Design review of a minibinder against a bacterial peptidase A2 domain

A proline on one of the target's strands lay beneath a cluster of the starting binder's hydrophobic side chains. The target was a bacterial peptidase A2 domain-containing protein, and the binder had 85 residues. All structures and outcomes here were computed, and none came from an experiment.

Target sequence: MEIEFDFRAEGSGLFGAIRRPVARVVLERGQVKLPEIFYVDSGADVTLIPLSVGELLGFTILRTHEITEIKGIGEKGVPILIRRLKMWLGDYGFTARVAWCLTEGVPPLLGREDVFKLFSITFERNRATVIRTA

Starting binder: MELTAAEERIIRAAERRFAGTGAAFLVGTDADGTRPTLWVSVPPSDLNDRVRREVEVTRALARELGAPRLRVVLFADERLPVAAN

A model of the two together, with the target as the first chain:
Amino acid sequence: MEIEFDFRAEGSGLFGAIRRPVARVVLERGQVKLPEIFYVDSGADVTLIPLSVGELLGFTILRTHEITEIKGIGEKGVPILIRRLKMWLGDYGFTARVAWCLTEGVPPLLGREDVFKLFSITFERNRATVIRTA
Amino acid sequence: MELTAAEERIIRAAERRFAGTGAAFLVGTDADGTRPTLWVSVPPSDLNDRVRREVEVTRALARELGAPRLRVVLFADERLPVAAN
Repeated sequence: MEIEFDFRAEGSGLFGAIRRPVARVVLERGQVKLPEIFYVDSGADVTLIPLSVGELLGFTILRTHEITEIKGIGEKGVPILIRRLKMWLGDYGFTARVAWCLTEGVPPLLGREDVFKLFSITFERNRATVIRTA
Repeated sequence: MELTAAEERIIRAAERRFAGTGAAFLVGTDADGTRPTLWVSVPPSDLNDRVRREVEVTRALARELGAPRLRVVLFADERLPVAAN
């Protein structure tokens, strides 16, 4: 498998416009198939999805003692639950453990654990992310 | 969402302290898994005031509950989940 995504153009108060590496990922749980744009972030240990995305997939909180914290996302550590989630890059399906962030203030981030071992990821000339099976 | 008796006591004390503010609460543990942690969503405020308030609330709740390891984190204007049925 090889798939290419143009960087996403975004506004910046400091630079006017900037470009960020993204990938389009389809999330699947049961009958739900949910396309999402993820920032590709080699600095993130684990893949993150925001509160509303997990709710659309049907994730719920059954016991509060499962709730832990992940740091380095923003000003404060955020509460999370770890969940296994089927993900698709084009027609290539894989399962990863994701941090379901119990706040809305985080973007979807594609992190290293369970993901980077499957792919060769190239950031090409601030233009495109190229993802290939390893 | 099921709460333990200890978590219920934390939530009830937080509800009294933030009464009338519309604050939302979530209880769990810190990143190391060692400290009970209460997340509170409060209205936007100056960062220094929020940090000062966070220290004050943590101290007050820890004393009230006899829970010296309790940690409180204040978020500004953040939606938190409600308990599942």

That proline was target P79, covered by binder L26, W39 and F75. Nearby, the binder's first strand paired with the target backbone around I67. Each round mutated the template, the best binder so far.

Round 1 combined L26→V and R50→K. Strand residue L26 packed against target I67, P79 and L102, while helical R50 had no lasting contact. The variant likely ranked below the template as a binder. No reliable pose emerged. Valine may have been too short for that hydrophobic patch, though neither mutation was isolated.

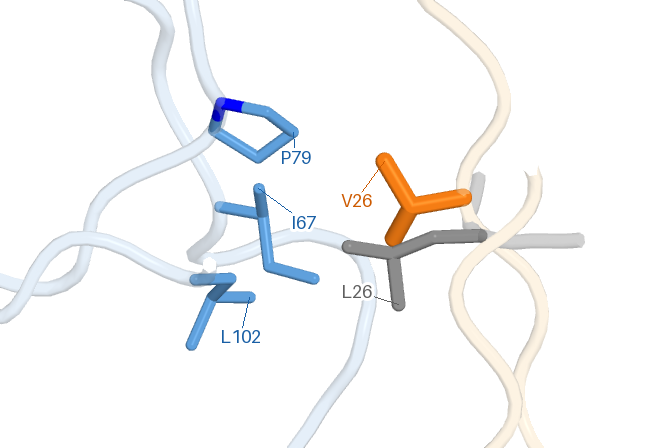
L26→V beside target I67, P79 and L102, with the old side chain gray, the new one orange and target residues blue. Throughout, dashed lines are the polar contacts of just the one model drawn; only those that persist from model to model count as bonds in the text.

Round 2 made two loop mutations, A31→Y and L80→Y. A31 hydrogen-bonded through its backbone to target E69 and rested on E69 and K71; L80 grazed target L51, L102 and T103. The predicted result was a loss in binding. The pose became uncertain, perhaps because either ring crowded its site.

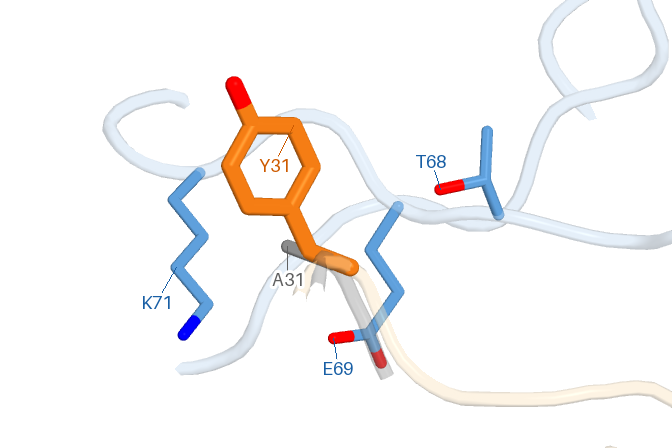
A31→Y beside target T68, E69 and K71.

Round 3 paired the strand mutations V27→L and W39→Y. V27 brushed target T64 and I67, and W39 lay against target I67, E69 and P79. Together they disfavored predicted binding. With no dependable pose, the cause was unclear, although tyrosine offers less packing surface than tryptophan.

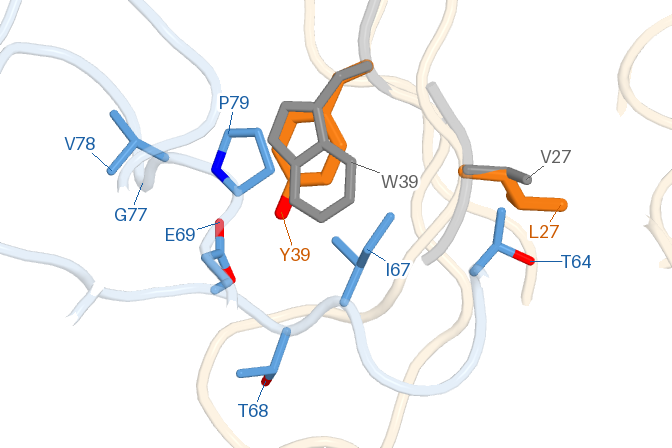
W39→Y and V27→L near target T64, I67, E69 and P79.

Round 4 tested E78→Q, at a loop residue hydrogen-bonded to the backbone of target E104. The variant likely bound about as well as the template, which stayed. Q78 found no stable partner, binder D77 met target T103, and binder L26 left target I67. The glutamate's charge appeared dispensable.

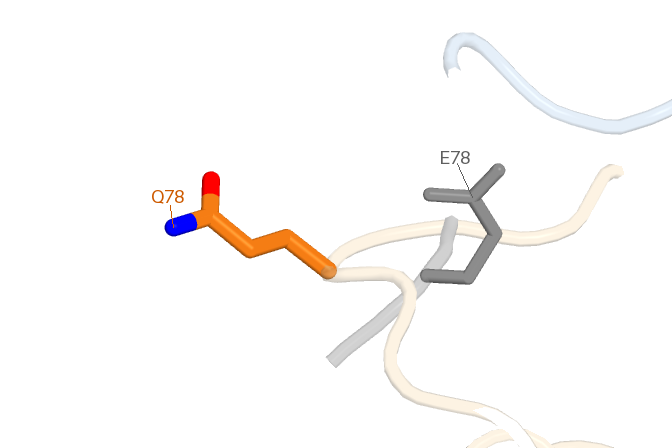
E78→Q, with no target residue near enough to be drawn.

Round 5 applied W39→Y alone, replacing the indole over target I67, E69 and P79. Modelled binding fell, and no convincing pose remained. This mutation was therefore enough to do harm without V27→L, probably because the smaller, more polar ring covered the patch less well.

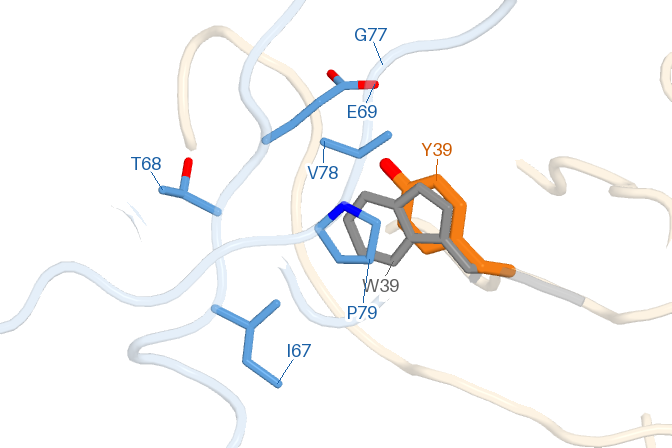
W39→Y beside target I67, E69 and P79.

Round 6 tried L26→Y at the leucine touching target I67, P79 and L102. Applied to the template, it disfavored predicted binding. The binder could not be placed reliably, so this template may have accommodated the larger ring poorly.

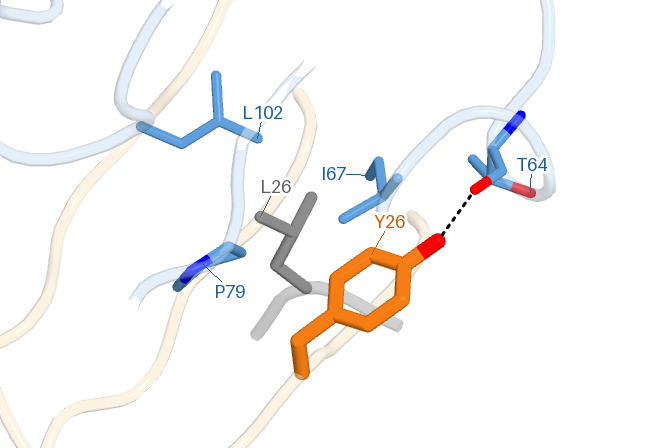
L26→Y beside target I67, P79 and L102.

Round 7 combined A31→H, beside target E69 and K71, with W39→R, over target I67, E69 and P79. The variant was expected to bind less well than the template. Its pose was unresolved. Arginine would put charge on a largely nonpolar patch, but the histidine could also have contributed.

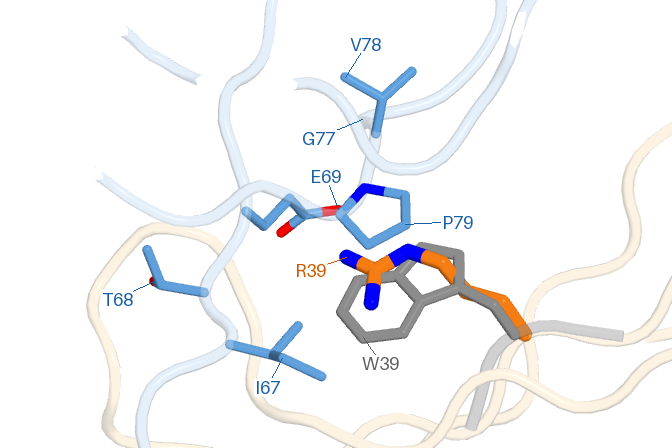
W39→R beside target I67, E69 and P79.

Round 8 joined F75→Q to E78→Q. Strand residue F75 packed against target K76, V78, P79 and T103, and E78 bonded to the target E104 backbone. The computed result was a loss in binding, without a trustworthy pose. Since E78→Q alone had been neutral, losing the aromatic ring was the likelier cause.

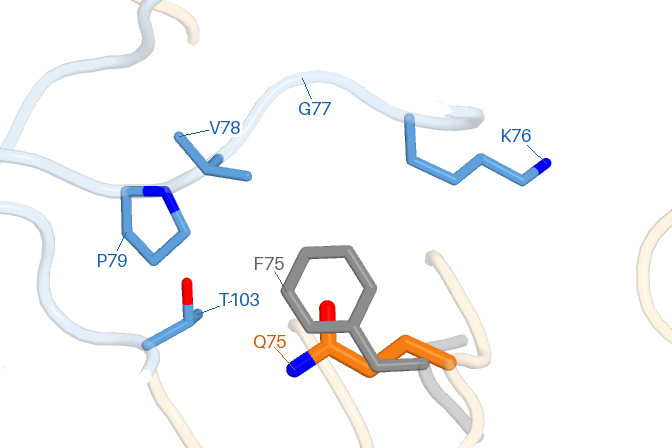
F75→Q beside target K76, V78, P79 and T103.

Round 9 made S45→A in a loop with no persistent target contact. The mutation weakened predicted binding and left the pose uncertain. Interface contacts did not explain this; the hydroxyl may have supported the binder's own loop.

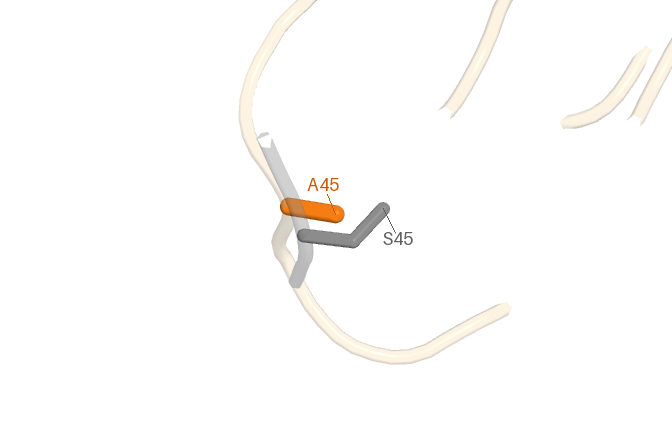
S45→A, with no target residue near enough to be drawn.

Round 10 tested E7→L in the first helix, where the glutamate hydrogen-bonded to target T64. The variant likely ranked above the template as a binder and replaced it. L7 packed against target H65, suggesting that nonpolar contact suited this edge better than an exposed hydrogen bond.

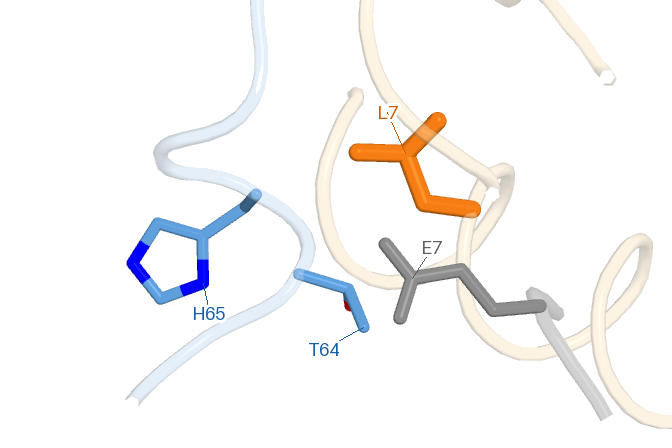
E7→L beside target T64 and H65.

Round 11 combined S41→F with E78→Q. Strand residue S41 had no regular partner, while E78 bonded to the backbone of target E104 and G105. Predicted binding improved, and both mutations were kept. F41 reached target T103, Q78 retained the E104 bond, and binder A84 paired with the target I61 backbone. Added packing may have helped, but S41→F was never tested alone.

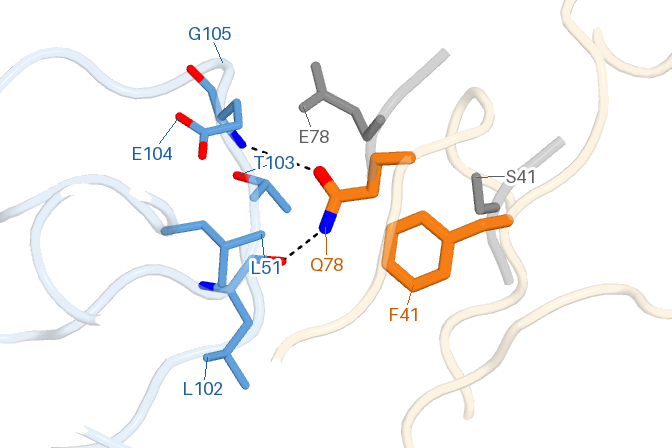
E78→Q and S41→F near target L102, T103, E104 and G105.

Round 12 tried A31→V at the alanine against target E69 and K71. It disfavored modelled binding. Valine kept the same contacts, while binder F75 lost target T103. Local contacts gave no explanation, though all the larger residues tried here were consistent with limited room.

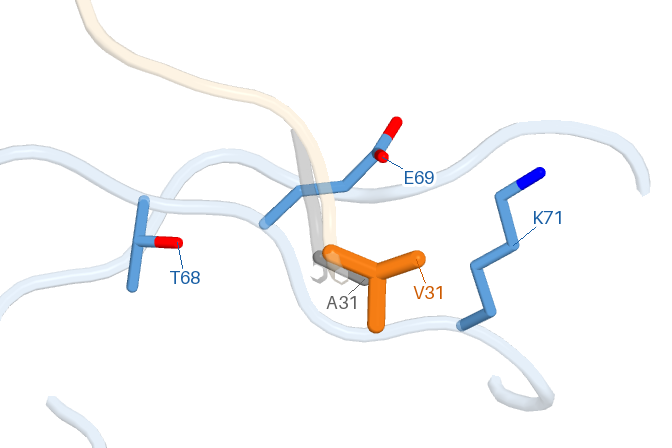
A31→V beside target T68, E69 and K71.

Round 13 paired G28→R with F75→H. Strand residue G28 skimmed target T64 and I67, and F75 touched target K76, P79 and T103. The variant likely ranked far below the template as a binder. No credible pose formed. Arginine could have crowded the paired strands, or histidine been too polar for P79.

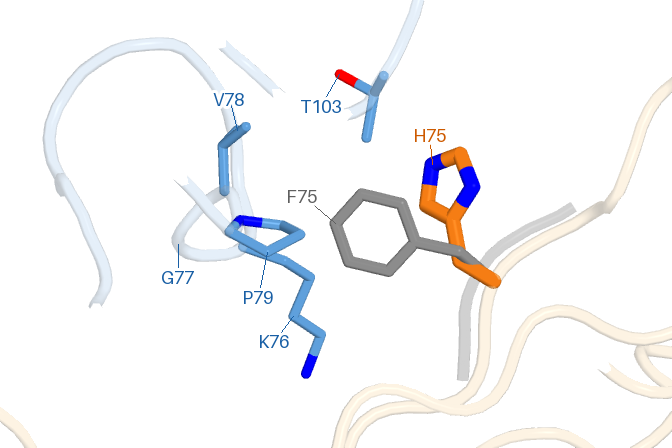
F75→H beside target K76, P79 and T103.

Round 14 returned to L26→Y, with the leucine still against target I67, P79 and L102. Predicted binding was level with the template, which stayed. Y26 touched target I61, I67 and L102, and binder F41 took up target P79, but binder R79 lost its salt bridges to target E55 and E104. Unlike round 6, F41 was present and may have compensated.

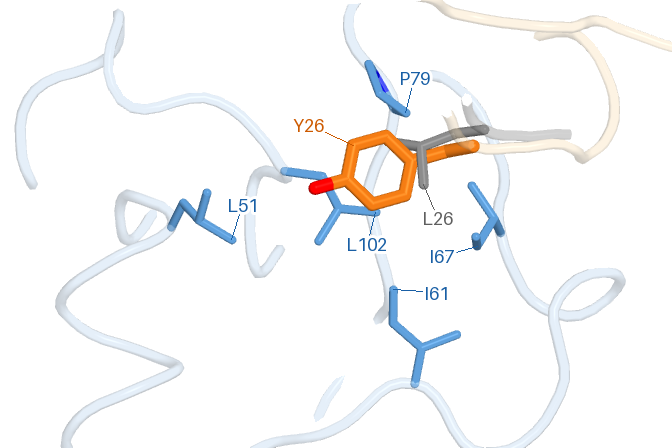
L26→Y among target I61, I67, P79 and L102.

Round 15 made the strand mutations F41→Q and R71→K. F41 rested on target T103, and R71 formed a salt bridge with target E69. The pair favored predicted binding and entered the template. Q41 had no lasting contact, and binder K71 kept the bridge despite nearing the target's own K71. Binder W39 gained target V78 and a hydrogen bond to the G77 backbone, while binder L74 bonded to target K76 through its backbone. Closer strand contact may explain the gain, which belonged to neither mutation demonstrably.

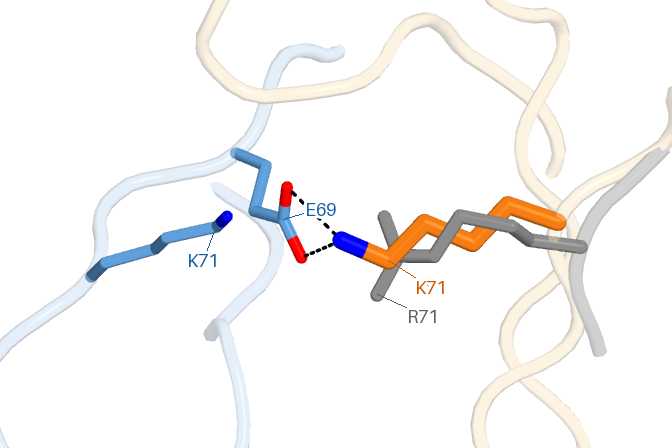
R71→K beside target E69 and K71.

Round 16 tested D77→V, at a loop residue without a steady target partner. The variant was expected to bind far less well, and its pose was undetermined. No lost contact accounted for this. Aspartate often stabilizes turns, so the loop's shape may have suffered.

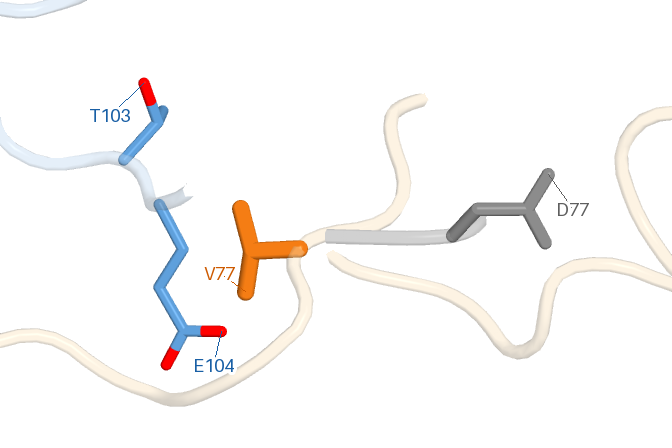
D77→V near target T103 and E104.

Round 17 combined L26→V with P81→I. L26 covered target I67, P79 and L102, and loop residue P81 covered target L51, I61 and L102. The result was a large loss in computed binding. I81 kept the proline's partners, but V26 retained only I67, and binder W39 lost that residue. Short reach fitted round 1 too, although losing proline's rigidity could also have mattered.

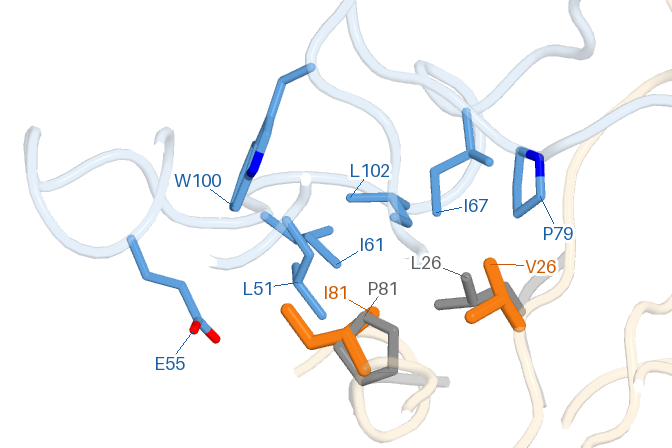
P81→I and L26→V near target L51, I61, I67, P79 and L102.

Round 18 made A83→Y in the terminal loop, where alanine touched target I61. It favored predicted binding and was kept. Y83 spread across target I61, L62, R63 and I67. Binder I11 and E15 also met R63, E15 through a salt bridge, while binder L7 left target H65 and binder D30 lost its bond to target T68. The ring probably filled space that alanine had left open.

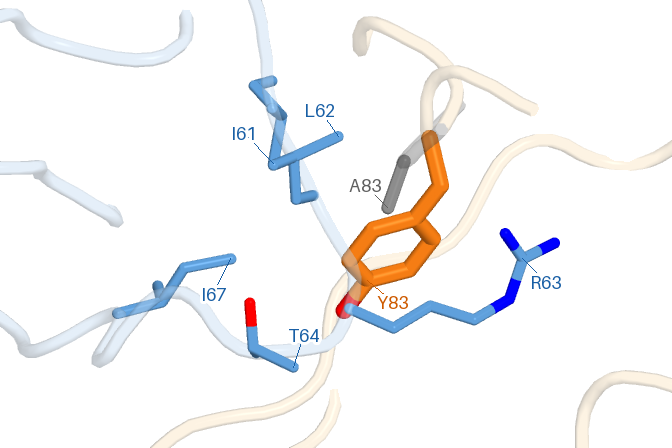
A83→Y beside target I61, L62, R63 and I67.

That variant was the best overall, carrying E7→L, S41→Q, R71→K, E78→Q and A83→Y. It was predicted to bind far better than the starting design, with a confidently modelled interface.

Final binder: MELTAALERIIRAAERRFAGTGAAFLVGTDADGTRPTLWVQVPPSDLNDRVRREVEVTRALARELGAPRLKVVLFADQRLPVYAN

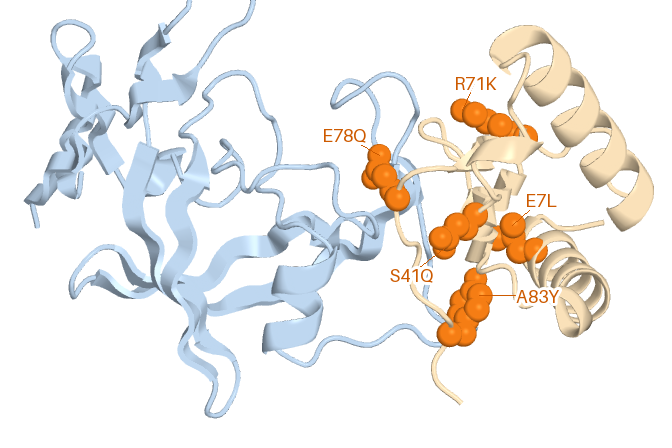
The final complex, with the target pale blue, the binder pale orange and side chains that differ from the start as orange spheres.

The predictions favored broad hydrophobic cover of target I61, I67, P79 and L102, supplied by binder L26, W39, F75, P81 and Y83, alongside backbone pairing with target I61, I67 and E69. Evidence was clearest for tryptophan at binder position 39, tyrosine at 83 and a small residue at 31; leucine at 7 helped when introduced. Around that core, the favored design matched charges, placing binder E15 at target R63, binder E54 at target K76, binder K71 at target E69, and binder R79 at target E55 and E104. The predictions argued against enlarging binder A31 or replacing binder S45 and D77 merely because they lacked contacts. Less directly, since those mutations came in pairs, they also disfavored shortening binder L26 or making binder F75 polar.